Q: The target is protein adenylyltransferase, with this sequence: MDALALLRQATPELKKRFGVAKIGLFGSYVRGEERPDSDVDVLVLFREEETFDNYMDCKFYLEDLFGRKVDLVMEGAIKKRLRPYIISEVVYA

The starting binder is this nanobody: QLQLVESGGGLVQAGGSMRLSCAASRNFERYQVGWHRQAPGKQRELVAKILDVVTAYADSVKGRFTISRDNTKNTVYLQMNSLKVEDTAVYYCAAYNSRLREYYWGQGTQVTVSS

A: All structures and binding outcomes discussed here are computed predictions, not measurements.

Q: Numbering each chain sequentially, what happens when the binder takes Asp52Glu and Asn97Ser together?

A: Predicted affinity falls, so the starting design remains the reference, the best design so far. In CDR2, binder Asp52 forms a salt bridge with target Arg17, hydrogen-bonds to target Tyr61 and lies against the like-charged target Glu13. Binder Asn97, in CDR3, only grazes target Asp64. The mutant has no reliably modelled binding position, and neither substitution can be blamed separately.

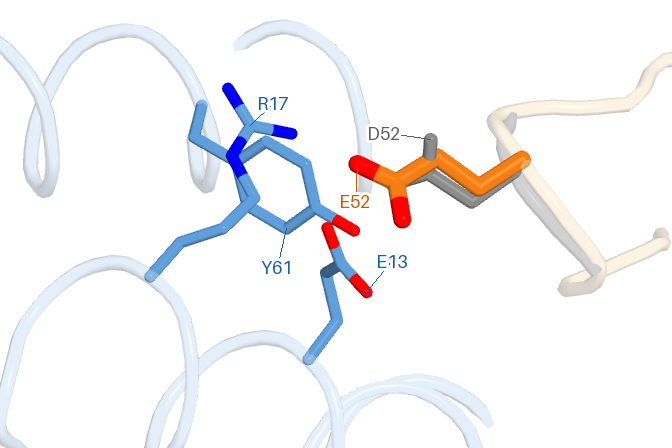
Asp52Glu is overlaid on the reference pose, with the old side chain in gray, the new one in orange and target Glu13, Arg17 and Tyr61 in blue. In every panel, a dashed line is a polar contact in that particular model; some don't hold up in repeat predictions, and the text doesn't count them.

Q: What does Asp52Thr do on its own?

A: It is predicted to be damaging. Threonine removes the negative charge beside target Glu13, but it also cannot form the salt bridge with target Arg17. That may be a poor trade, though the mutant's placement is too uncertain to show its contacts.

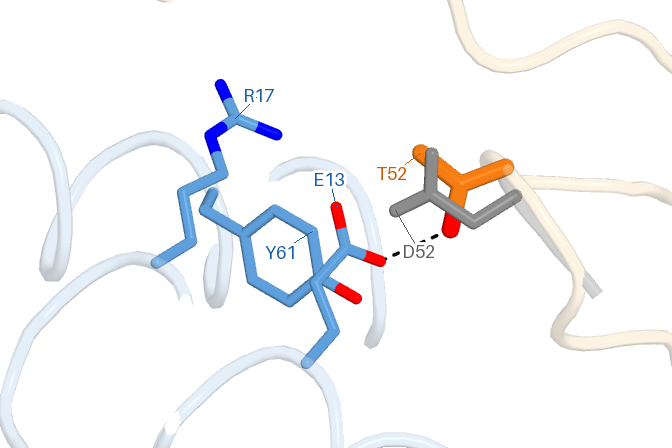
Asp52Thr is shown with target Glu13, Arg17 and Tyr61.

Q: How about Arg99Lys, in CDR3?

A: Predicted affinity rises, and this mutant becomes the reference. Like arginine, lysine rests against target Asp57 and Phe60 and forms a salt bridge with that aspartate. Its smaller charged tip may fit more comfortably, but the unchanged contacts do not explain the gain.

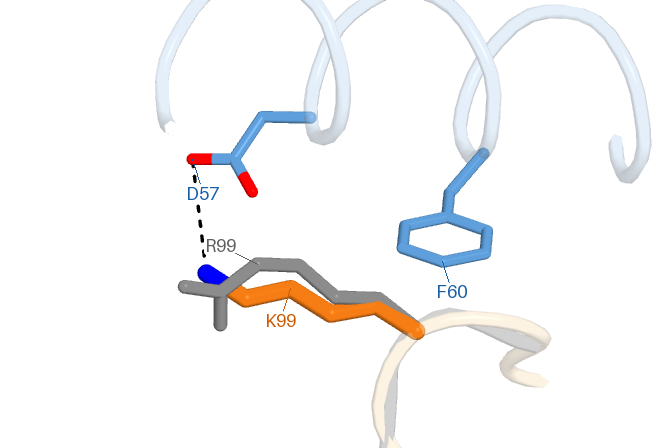
Arg99Lys is shown beside target Asp57 and Phe60.

Q: With binder Lys99 in place, what is the effect of Asp52Tyr?

A: Predicted affinity falls sharply. The tyrosine lies against target Glu13, Arg17 and Tyr61, but a hydrogen bond replaces the salt bridge to Arg17, and the hydrogen bond to Tyr61 disappears. Binder Lys99 also loses its packing against target Asp57. A bulky neutral ring seems a poor substitute for a short acid that engages both polar partners.

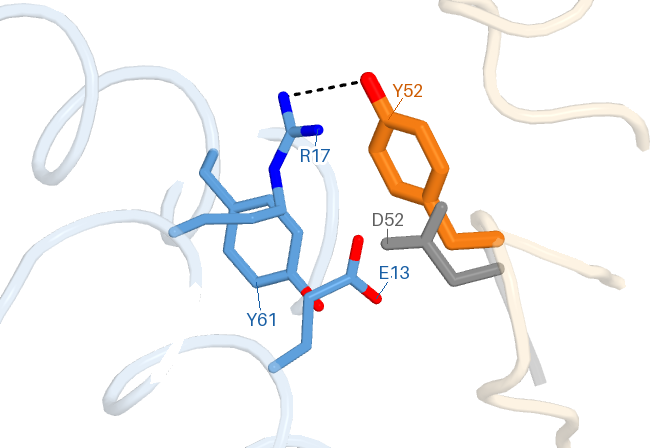
Asp52Tyr appears among target Glu13, Arg17 and Tyr61.

Q: And Lys49Asn, in CDR2?

A: It is predicted to be tolerated, with about the same affinity, and the reference keeps its lysine. Binder Lys49 hydrogen-bonds to the backbone of target Leu65, whereas the shorter asparagine makes no consistent contact with the target. This suggests that the bond adds little.

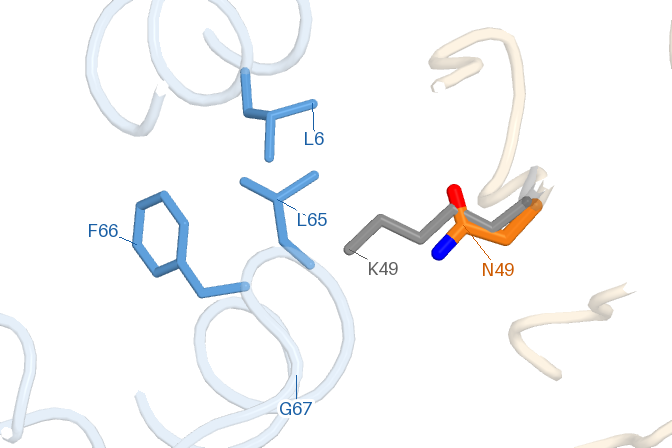
Lys49Asn is shown with target Leu6, Leu65, Phe66 and Gly67.

Q: What comes of Tyr96Arg, in CDR3?

A: This substitution is predicted to be advantageous and joins Arg99Lys in the reference. The tyrosine only brushes target Asp64, while arginine forms a salt bridge with it. Binder Gln32 also comes to rest against the same aspartate. The likely benefit is that a marginal contact becomes a pairing of opposite charges.

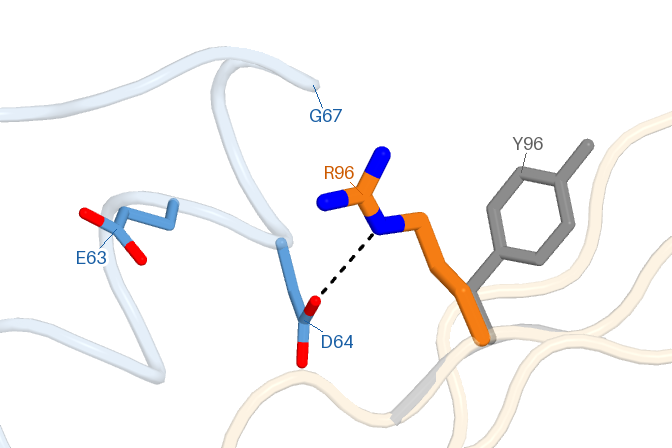
Tyr96Arg is drawn with target Glu63, Asp64 and Gly67.

Q: In the same loop, how does Ser98Phe fare?

A: It is predicted to be severely damaging. Binder Ser98 sits against target Phe60 and hydrogen-bonds to target Asp64 through both its backbone and its side chain. Phenylalanine keeps the backbone bond and spreads over target Glu63, Asp64 and Gly67, but gives up the side-chain bond and the Phe60 contact. Binder Arg96 gains a hydrogen bond to the backbone of target Asp64, while binder Gln32 stops packing against that residue. The new contacts apparently cannot replace a small, well-placed hydroxyl.

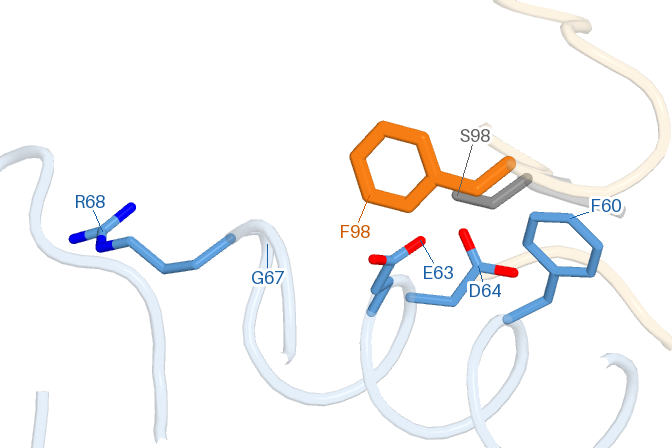
Ser98Phe is shown with target Phe60, Glu63, Asp64, Gly67 and Arg68.

Q: What about Lys49Ile together with Ala56Gly, both in CDR2?

A: Predicted affinity rises greatly, and both substitutions pass into the reference. Binder position 49 trades its hydrogen bond to the backbone of target Leu65 for packing against target Met1 and Leu6. Binder position 56 stays peripheral, with alanine skimming target Leu6 and glycine skimming target Met1 and Leu6.

Elsewhere, the binder's framework residue Leu46 gains contact with target Met1, while packing is lost between binder Arg30 and target Arg17, and between binder Asp52 and target Glu13. Covering a hydrophobic patch plausibly explains the gain, but this mutant cannot divide the credit between the substitutions.

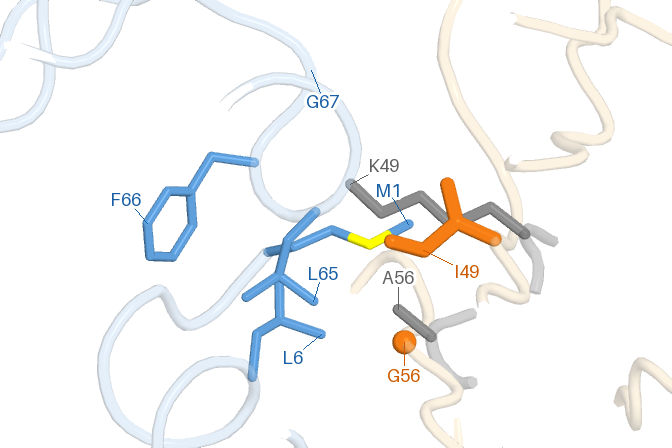
Lys49Ile and Ala56Gly appear with target Met1, Leu6, Leu65, Phe66 and Gly67.

Q: What does Thr55Met do in that loop?

A: It brings a large fall in predicted affinity. Binder Thr55 hydrogen-bonds through its backbone to target Gln9, and the mutant cannot be placed on the target with confidence. Methionine has the same backbone atoms, so that bond alone does not explain the loss. Threonine's branched, hydroxyl-bearing side chain may help hold the local shape.

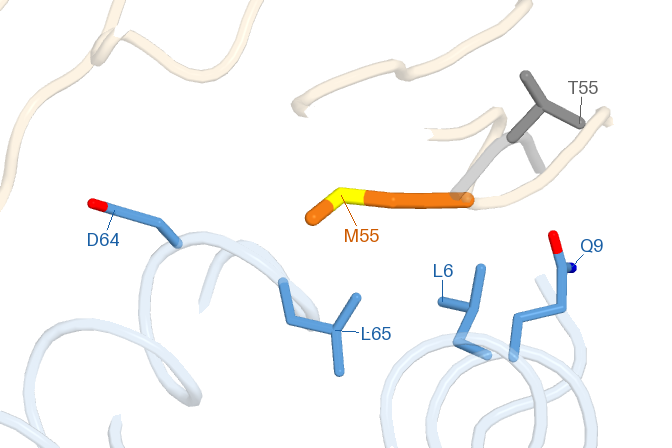
Thr55Met is overlaid on the reference pose near target Leu6, Gln9, Asp64 and Leu65.

Q: And Val54Leu, one position earlier?

A: Predicted affinity falls steeply. Binder Val54 nestles among target Leu6, Gln9, Ala10 and Leu65, whereas leucine keeps only Gln9 and Ala10. Binder Asp52 also loses its salt bridge to target Arg17 and its hydrogen bond to target Tyr61. Both side chains are hydrophobic, so shape is the likely issue: the longer leucine may fit poorly and displace the neighbouring part of CDR2.

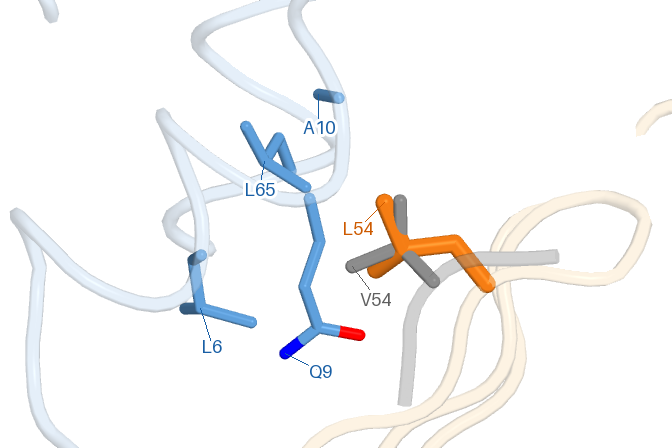
Val54Leu is shown among target Leu6, Gln9, Ala10 and Leu65.

Q: How does Gln32Tyr, in CDR1, compare with the reference?

A: The substitution is predicted to be damaging. Binder Gln32 lies against target Asp64 and hydrogen-bonds to its backbone, while tyrosine keeps only the packing. Binder Arg96 also loses its packing against target Gly67. Meanwhile, binder Arg30 gains a salt bridge with target Glu13 and contact with target Arg17, and binder Asp52 again presses against target Glu13. These additions seem not to offset the losses around target Asp64.

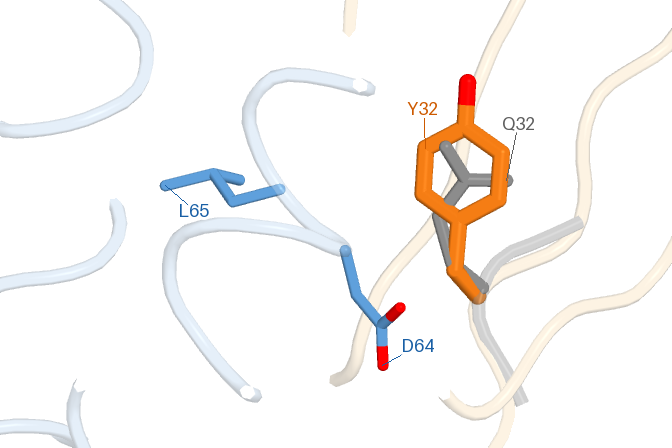
Gln32Tyr is drawn beside target Asp64 and Leu65.

Q: What happens when Asp52Glu is combined with Arg96Leu?

A: The pair is predicted to be highly damaging, and no dependable complex emerges. Leucine cannot reproduce the salt bridge from binder Arg96 to target Asp64. Glutamate keeps the charge of binder Asp52, but its extra length could upset the bonds to target Arg17 and Tyr61. Either substitution, or both, could be responsible.

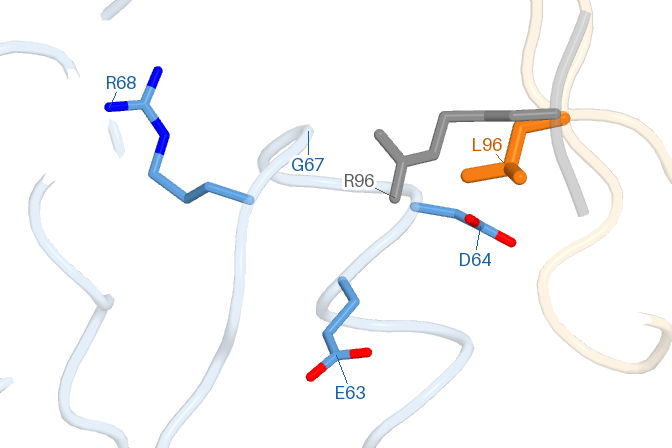
Arg96Leu is overlaid on the reference pose with target Glu63, Asp64, Gly67 and Arg68.

Q: What is the outcome of Ile49Ala?

A: Predicted affinity falls a long way, and the binding position becomes uncertain. Alanine is probably too short to cover target Met1 and Leu6 as binder Ile49 does. Since binder Gly56 is still present, the result supports a real role for the isoleucine, while leaving the glycine's contribution unknown.

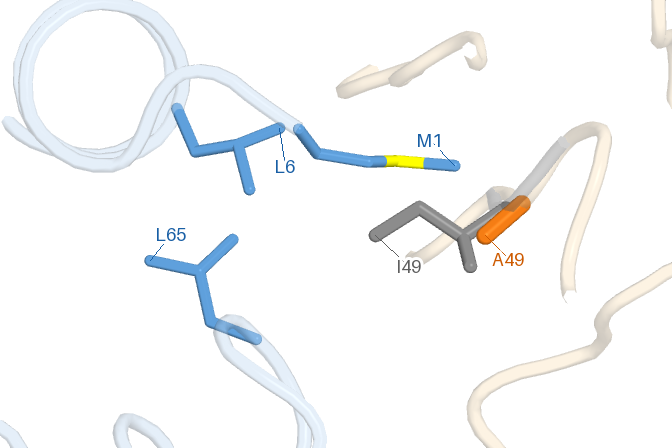
Ile49Ala is overlaid on the reference pose beside target Met1, Leu6 and Leu65.

Q: And Asn97Val, in CDR3?

A: It is predicted to be very damaging. Binder Asn97 has only a glancing contact with target Asp64, and the mutant has no trustworthy placement, so the contacts do not account for the loss. The asparagine might support the loop shape that presents binder Arg96 and Ser98.

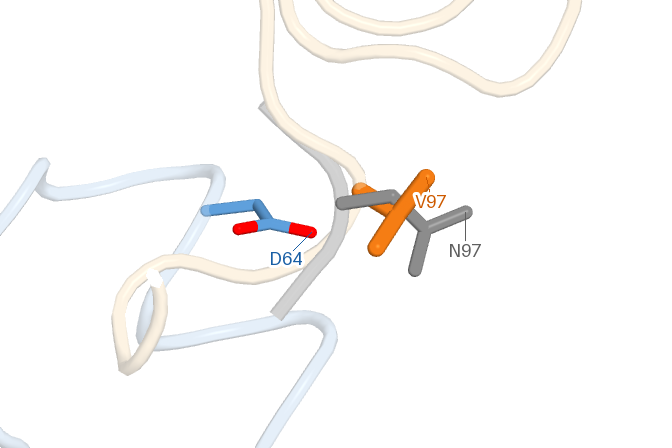
Asn97Val is overlaid on the reference pose near target Asp64.

Q: How does Thr55Leu turn out?

A: There is a steep fall in predicted affinity. As with methionine, the modelled complex is unreliable, so the fate of the backbone hydrogen bond to target Gln9 is unknown. Both replacements are larger and lack threonine's hydroxyl and its branch next to the backbone, and any of these differences could matter.

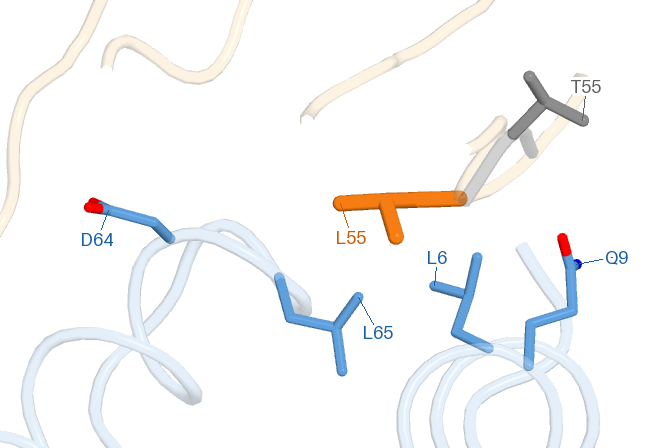
Thr55Leu is overlaid on the reference pose with target Leu6, Gln9, Asp64 and Leu65.

Q: What about Arg96Trp?

A: Predicted affinity falls sharply. Binder Arg96 forms a salt bridge with target Asp64 and leans on target Gly67, whereas tryptophan hardly reaches either, and the binder shifts on the target. Together with the earlier tyrosine, this suggests that the position needs a flexible positive side chain more than aromatic bulk.

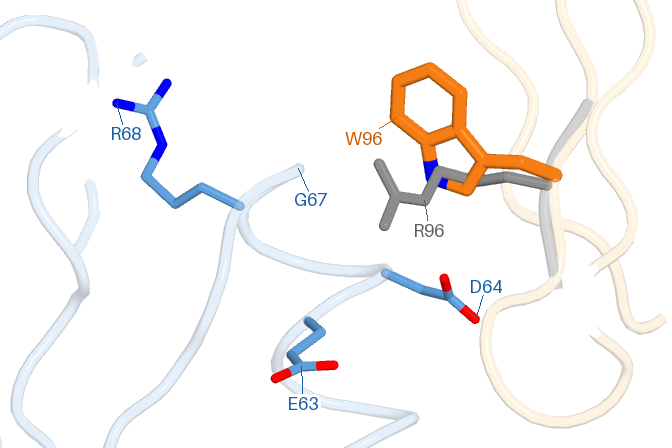
Arg96Trp is shown with target Glu63, Asp64, Gly67 and Arg68.

Q: Which design is best overall?

A: It is the reference carrying Lys49Ile, Ala56Gly, Tyr96Arg and Arg99Lys. Its predicted affinity is far above that of the starting design, and its interface is modelled with confidence. Its sequence is: QLQLVESGGGLVQAGGSMRLSCAASRNFERYQVGWHRQAPGKQRELVAIILDVVTGYADSVKGRFTISRDNTKNTVYLQMNSLKVEDTAVYYCAARNSKLREYYWGQGTQVTVSS

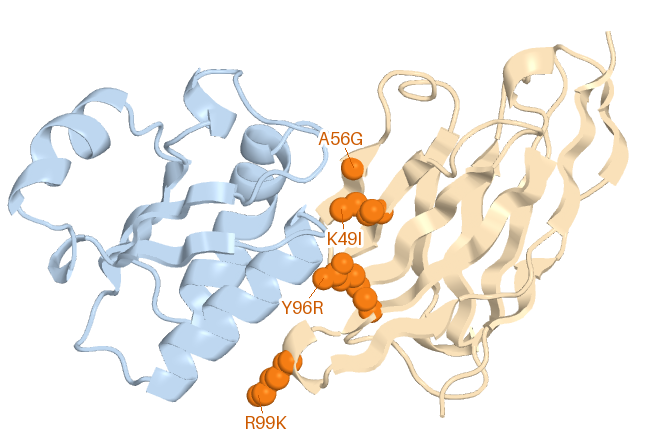
The whole final complex is shown with the target in pale blue, the binder in pale orange and the side chains that differ from the start as orange spheres.

Q: What does this target want from a binder?

A: Around target Asp64, the predictions favor a polar network from the binder: arginine at 96 for a salt bridge, serine at 98 for hydrogen bonds and glutamine at 32 to reach the target backbone. At binder position 99, they prefer lysine to arginine against target Asp57 and Phe60. At binder position 52, they favor the short, acidic aspartate facing target Arg17 and Tyr61, despite the nearby target Glu13.

They also favor closely fitted hydrophobic side chains. Binder Ile49, in the presence of Gly56, covers target Met1 and Leu6, and binder Val54 fits among target Leu6, Ala10 and Leu65. Binder Leu46 and Leu51 add packing, though no mutant tests them.

The predictions argue against aromatic rings at binder positions 32, 52, 96 and 98, against lengthening Val54 to leucine, and against trimming Ile49 to alanine. They also disfavor hydrophobic replacements for binder Thr55 and Asn97, whose side chains appear to matter despite making little direct contact with the target.